Researcher: A glutamate on one of the target's helices takes hydrogen bonds from both ends of our minibinder. The target is a carboxymuconolactone decarboxylase-like domain-containing protein from unclassified Deltaproteobacteria.

Target sequence: MEEKISVLVGIGASVTANCKPCLEFHAKKAREMGLKEEEIQEAIDIGLMVKKGSTDVMRGVIKRVMGRSDATEAYDRPLTCGGSSKTPSCC

Starting binder: SGFFKKDEALKIVKLIAKVATKIMKEQIKALDEAEKKAKDDGEKAEIIKAQKKALKEQLKAFEKGGVKVAEKNVKEMYDKE

Computed backbone of the complex, before any changes:
Amino acid sequence: MEEKISVLVGIGASVTANCKPCLEFHAKKAREMGLKEEEIQEAIDIGLMVKKGSTDVMRGVIKRVMGRSDATEAYDRPLTCGGSSKTPSCC
Amino acid sequence: SGFFKKDEALKIVKLIAKVATKIMKEQIKALDEAEKKAKDDGEKAEIIKAQKKALKEQLKAFEKGGVKVAEKNVKEMYDKE
């Protein structure tokens, strides 16, 4: 596999796994190699979509455990900080 | 979409999933070692144990169906173009 693809895969995987040191390492290497920022961003976007896969599986589990509730759809919607009191990280 | 074709992106998804699984397993191992080093500090050990449990559940959810759903998500991302 080409070193370019290996580094881009490393970036995506670092995002998927929430590993900041991994991401810093692979991103630094990508820039040293002269990879375009658009290529790096595309790898990040793919990594986020892979990470979303586990979130989507858990969303299904939540529906089954909590029953059929419209509150699950409310949790999926972007909320202003005043629209939900679940977490201060929204603010 | 700009630099990867859809078929290339789907192949990259599988590679990302494999490497991400490895990273998460290494993180769990590191937390195991950190927990052992903190066994004389009960509060620190409980925090590390909770972190380890959370990461194990994340890995389980990922392995349970994450790759198939991720392929769908990436396909949808490229189909928007």
């Amino acid at each position: 596999m080409e070193e370019k693809i290996s580094v881009l895969v490393g970036i995506g995987a670092s995002v998927t796994a929430n590993c900041k040191p991994c991401l810093e390492f692979h991103a630094k290497k990508a820039r040293e190699m002269g990879l375009k920022e658009e290529e790096i961003q595309e790898a990040i976007d793919i990594g986020l979509m892979v990470k979303k896969g586990s979130t989507d599986v858990m969303r299904g589990v939540i529906k089954r455990v909590m029953g059929r509730s419209d509150a699950t759809e409310a949790y999926d919607r972007p909320l202003t900080c005043g629209g939900s009191s679940k977490t201060p990280s929204c603010c | 979409s700009g630099f990867f074709k859809k078929d290339e992106a789907l192949k990259i998804v599988k590679l990302i999933a494999k490497v991400a699984t490895k990273i998460m397993k290494e993180q769990i191992k590191a937390l195991d070692e950190a927990e052992k080093k903190a066994k004389d500090d009960g509060e620190k050990a409980e925090i590390i144990k909770a972190q380890k449990k959370a990461l194990k559940e994340q890995l389980k959810a990922f392995e349970k169906g994450g790759v198939k759903v991720a392929e769908k998500n990436v396909k949808e991302m490229y189909d928007k173009e």

Modeller: That is target E42, beside a largely nonpolar helical surface. All structures and binding effects here are model predictions, and experiments might show otherwise.

Researcher: With the starting design as the reference, the first round changes the binder's G to D at position 2 and L to D at position 15. Loop residue G2 grazes target E42, and L15, in helix 1, rests on target V9.

Modeller: Predicted affinity is lower. D2 finds no steady partner, and D15 still meets V9, probably a poor neighbour for a charge. Either mutation could be responsible.

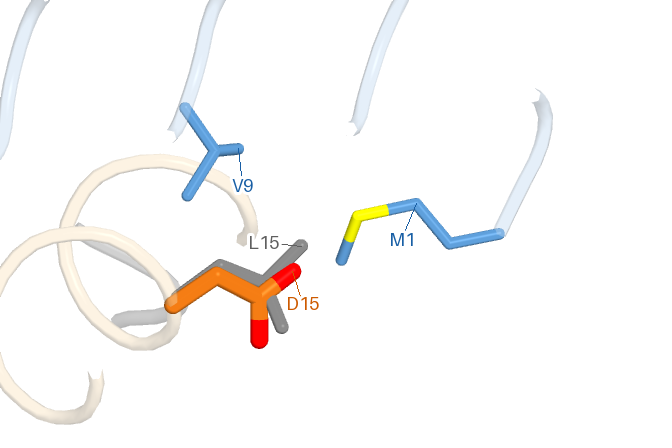
L to D at position 15 near target M1 and V9, with the old side chain gray, the new one orange and target residues blue. In every panel, a dashed line is a polar contact in that particular model; the text follows the consensus of the predictions, so the two can differ.

Researcher: What about I to Q at position 12? That helix 1 isoleucine only brushes target V9 and I46.

Modeller: Predicted binding is much weaker. Q12 skims target I5 and V9. A polar amide probably suits these greasy surroundings badly, however light the contact.

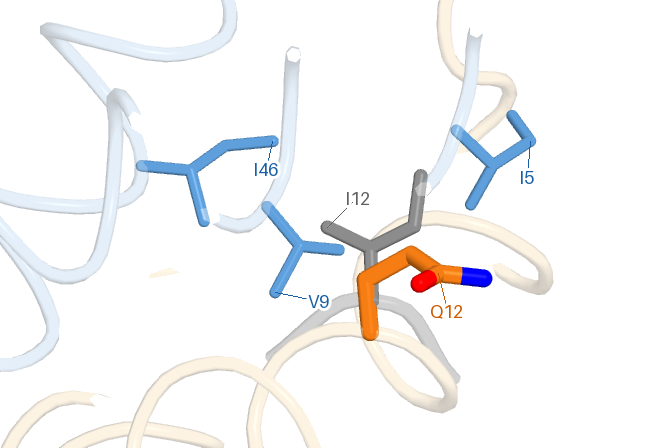
I to Q at position 12, with target I5, V9 and I46.

Researcher: Next, V to Y at position 19 and Y to D at position 78. V19 lies against target V9 and A13; Y78, in helix 3, hydrogen-bonds to target E42.

Modeller: The pair is expected to hurt. Y19 trades V9 for target G10, and D78 loses the hydrogen bond. An acid near E42 may be repelled, though its effect isn't isolated.

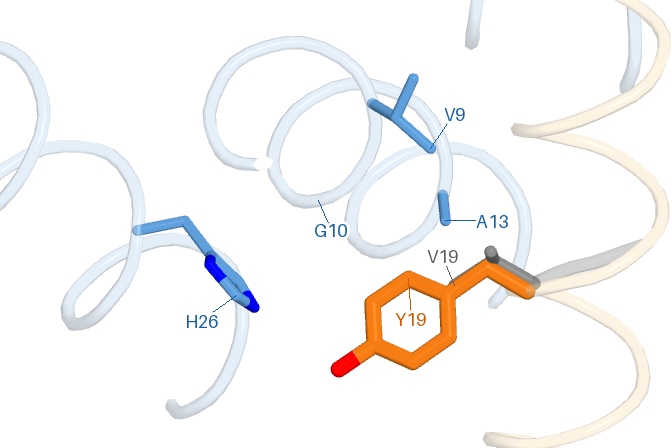
V to Y at position 19, with target V9, G10, A13 and H26.

Researcher: And I to M at position 16 with A to Q at position 20? I16 nestles among target V9, G12, A13, I46 and V50, while A20 meets target A13 and T16.

Modeller: Predicted affinity is far lower, and the binder cannot be placed reliably. Crowding at this close-fitting spot is plausible, but uncertain.

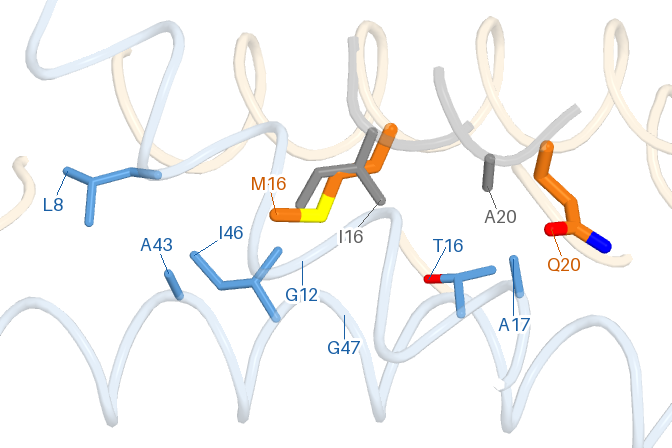
I to M at position 16 and A to Q at position 20, with target G12, T16, I46 and neighbours.

Researcher: Suppose I to M at position 16 comes instead with V to M at position 19, beside target V9 and A13?

Modeller: Predicted binding is about the same. M16 touches target V9, G12, A43 and I46, and M19 adds target G10. Methionine apparently can fit, which casts suspicion on the previous round's Q20.

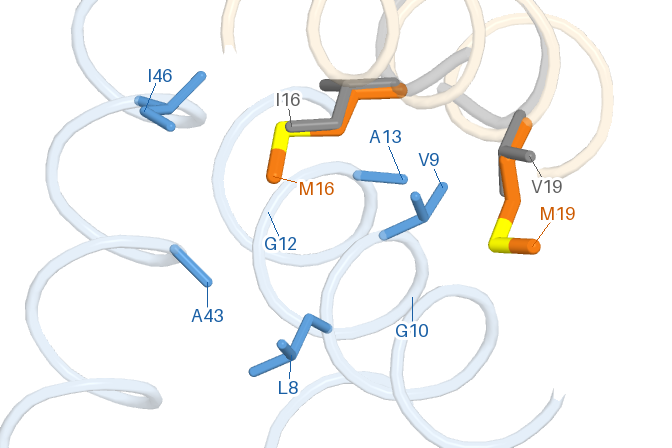
I to M at position 16 and V to M at position 19, with target V9, G12, A13, I46 and neighbours.

Researcher: Now F to L at position 3 and F to M at position 62. F3 leans on target K36, E38 and E39, its backbone bonding to E42. F62, in helix 2, covers target T16 and V50.

Modeller: Predicted affinity hardly moves. L3 keeps E39 and the backbone bond, while M62 makes only glancing contacts. Neither ring seems essential.

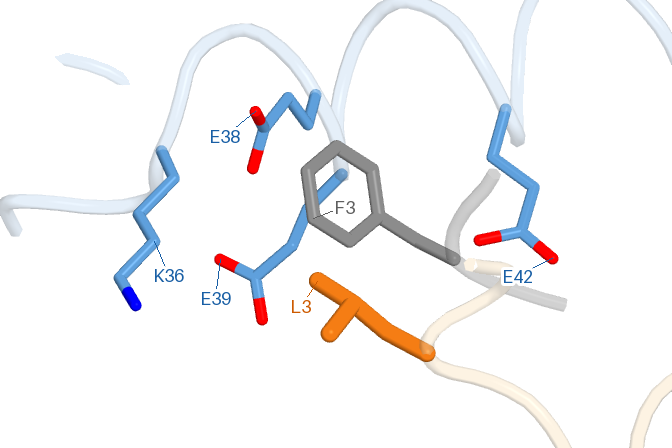
F to L at position 3, with target K36, E38, E39 and E42.

Researcher: How about F to N at position 62 with A to V at position 70? Both original residues touch target V50.

Modeller: Together they are expected to hurt. N62 barely reaches the target, and V70 adds target M49 while binder N73 loses it. Either polarity at 62 or bulk at 70 could be the cause.

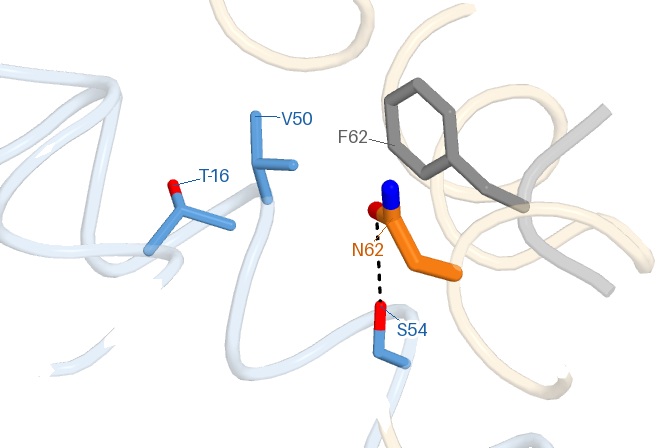
F to N at position 62, with target T16, V50 and S54.

Researcher: Take Q to H at position 58, V to L at position 74 and M to Y at position 77. Q58 skims target T16 and N18; the others sit against target M49.

Modeller: Predicted binding is weaker, although H58 hydrogen-bonds to target S54. L74 and Y77 keep M49, but binder N73 loses it, perhaps displaced by larger neighbours.

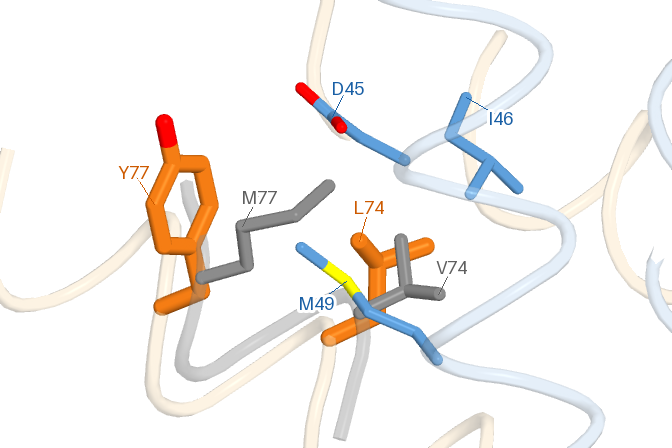
M to Y at position 77 and V to L at position 74, with target D45, I46 and M49.

Researcher: Then I to N at position 12, V to I at position 19 and Q to F at position 58? The originals lie by target V9 and I46, V9 and A13, and T16 and N18, respectively.

Modeller: Predicted affinity is lower. F58 reaches target K51 and S54, but I19 loses V9, and binder F3 loses its bond to target E42. N12 again puts an amide among nonpolar residues, which may contribute.

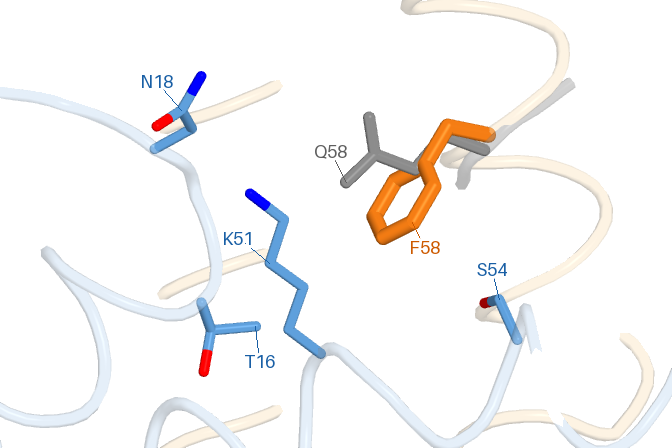
Q to F at position 58, with target T16, N18, K51 and S54.

Researcher: Consider F to R at position 3, V to M at position 19 and Y to N at position 78. F3 and Y78 both bond to target E42, and V19 touches target V9 and A13.

Modeller: That combination is expected to hurt. Despite its opposite charge, R3 only grazes E42, and N78 has no lasting contact. M19 appeared tolerable earlier, so the lost bonds are likelier causes.

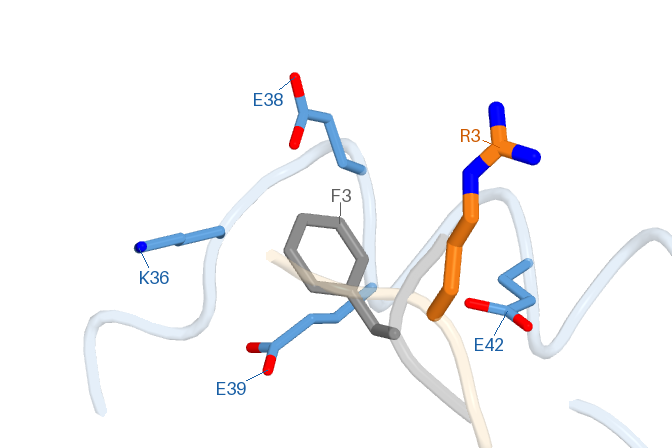
F to R at position 3, with target K36, E38, E39 and E42.

Researcher: What does I to M at position 23 do? I23, in helix 1, contacts target A13, A17, C19 and C22.

Modeller: Predicted binding is essentially unchanged. M23 exchanges C19 for target S14, so this patch seems to accept either nonpolar shape.

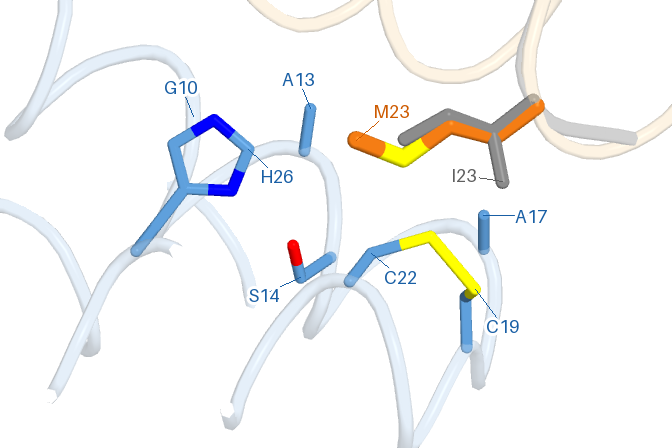
I to M at position 23, with target A13, S14, A17, C19, C22 and neighbours.

Researcher: And F to L at position 62, where the ring covers target T16 and V50?

Modeller: Predicted affinity is higher, making this the reference. L62 lies against target S54, and binder I16 gains target G47. A compact hydrophobic residue may let the helices settle closer. Binder N73 loses its bond to target M49's backbone here, as in several neutral and weaker designs, so that loss explains little.

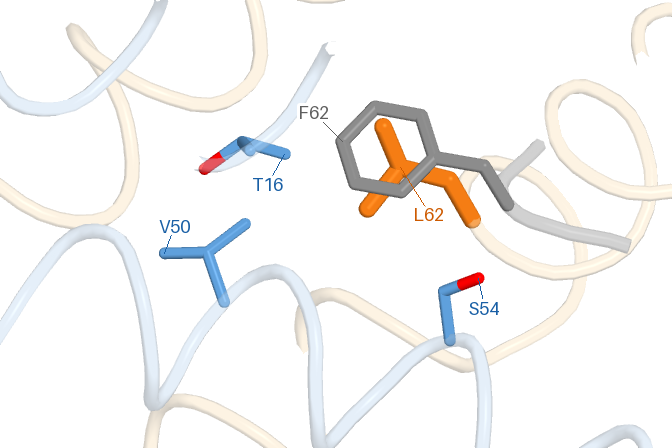
F to L at position 62, with target T16, V50 and S54.

Researcher: From there, A to F at position 9? This helix 1 alanine just reaches target I46.

Modeller: It is expected to hurt badly. F9 gains packing on target I46 and M49, but binder F4 loses target L8, I46 and its backbone bond to E42. The ring probably pushes that loop aside.

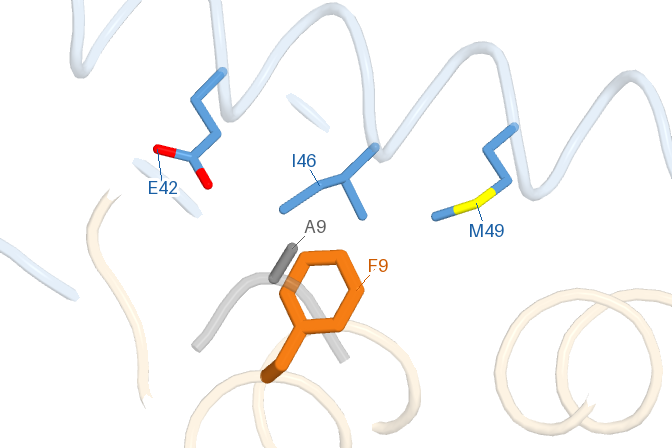
A to F at position 9, with target E42, I46 and M49.

Researcher: Next come E to I at position 57 and V to Q at position 69. E57 has no steady partner; V69, in helix 3, meets target G53 and D56.

Modeller: Predicted binding is stronger, and both mutations join the reference. I57 brushes target M58, while Q69 keeps G53 and D56. Glutamine may suit that polar edge, or removing an acid may help; the effects aren't separated.

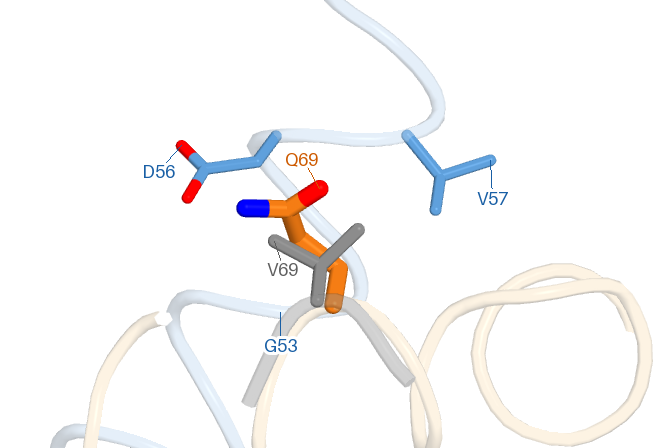
V to Q at position 69, with target G53, D56 and V57.

Researcher: What of V to A at position 13, E to K at position 26 and A to L at position 34? Of these helix 1 residues, only V13 steadily touches the target, at V50.

Modeller: The set is expected to help and becomes the reference. Binder A13 barely meets target I46 and V50, K26 and L34 make no steady contact, and binder Q58 loses a hydrogen bond to target T16's backbone. The contacts don't explain the gain.

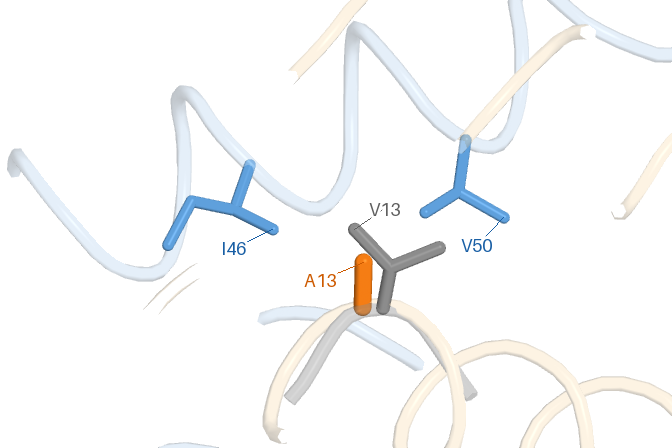
V to A at position 13, with target I46 and V50.

Researcher: Now G to H at position 2, I to L at position 12 and A to V at position 61. In the reference, G2's backbone bonds to target E42, I12 rests on target I46, and A61 on target S54.

Modeller: Predicted affinity is lower. Each keeps its partner, but binder I16 loses target G47, and binder M77 loses target D45 and M49. The altered shapes may shift the binder's seating.

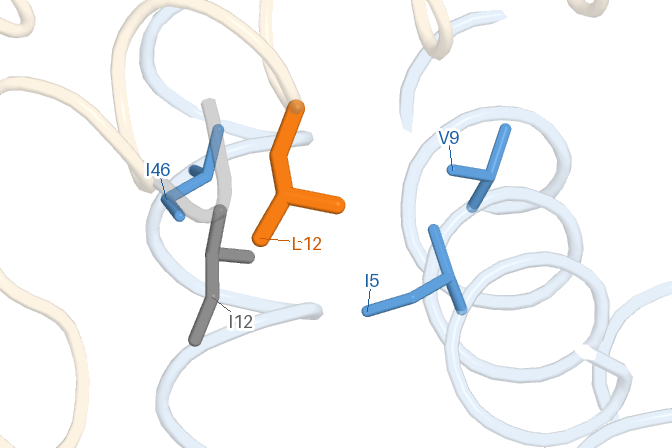
I to L at position 12, with target I5, V9 and I46.

Researcher: And F to V at position 3 with Q to E at position 58? F3 touches target E38 and E39 and bonds to E42; Q58 skims target N18 and S54.

Modeller: Predicted binding stays level, so the reference stands. V3 preserves those contacts, and E58 only grazes S54. The backbone bond probably matters more than the ring.

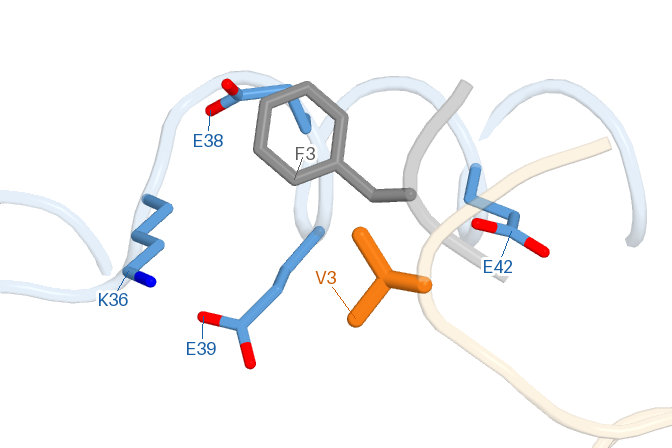
F to V at position 3, with target K36, E38, E39 and E42.

Researcher: Which design is best overall?

Modeller: The one carrying A13, K26, L34, I57, L62 and Q69. Its predicted binding is much stronger than the starting design's, with a confidently modelled interface.

Final binder: SGFFKKDEALKIAKLIAKVATKIMKKQIKALDELEKKAKDDGEKAEIIKAQKKALKIQLKALEKGGVKQAEKNVKEMYDKE

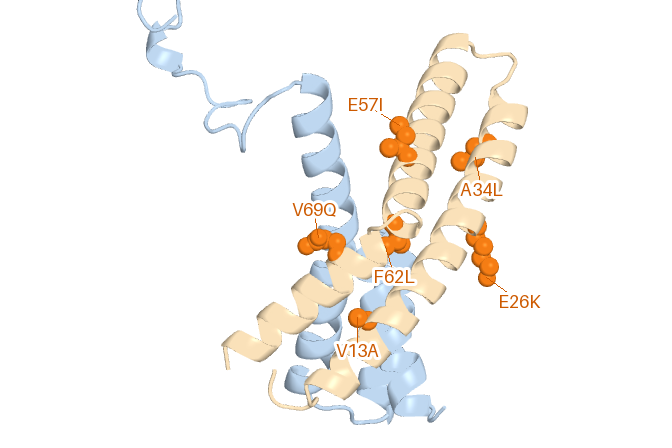
The final complex, with the target pale blue, the binder pale orange and side chains that differ from the start as orange spheres.

Researcher: So what does this target want?

Modeller: The predictions favor surrounding target E42 with hydrogen bonds from the binder's opening backbone and Y78, with F4 resting on target L8 and I46. They favor nonpolar side chains at binder positions 12, 15, 16, 19 and 23, covering the surface around target V9, A13 and I46, and alanine at 9 and probably 20. Leucine is preferred to phenylalanine at 62. Binder N73, V74 and M77 cover target M49, and glutamine is accommodated at 69 beside target D56.

They disfavor bulk at 9 and a polar residue at 12. Less certainly, because the mutations come in groups, they argue against charge at 15, shortening Y78 and enlarging the residues around target M49.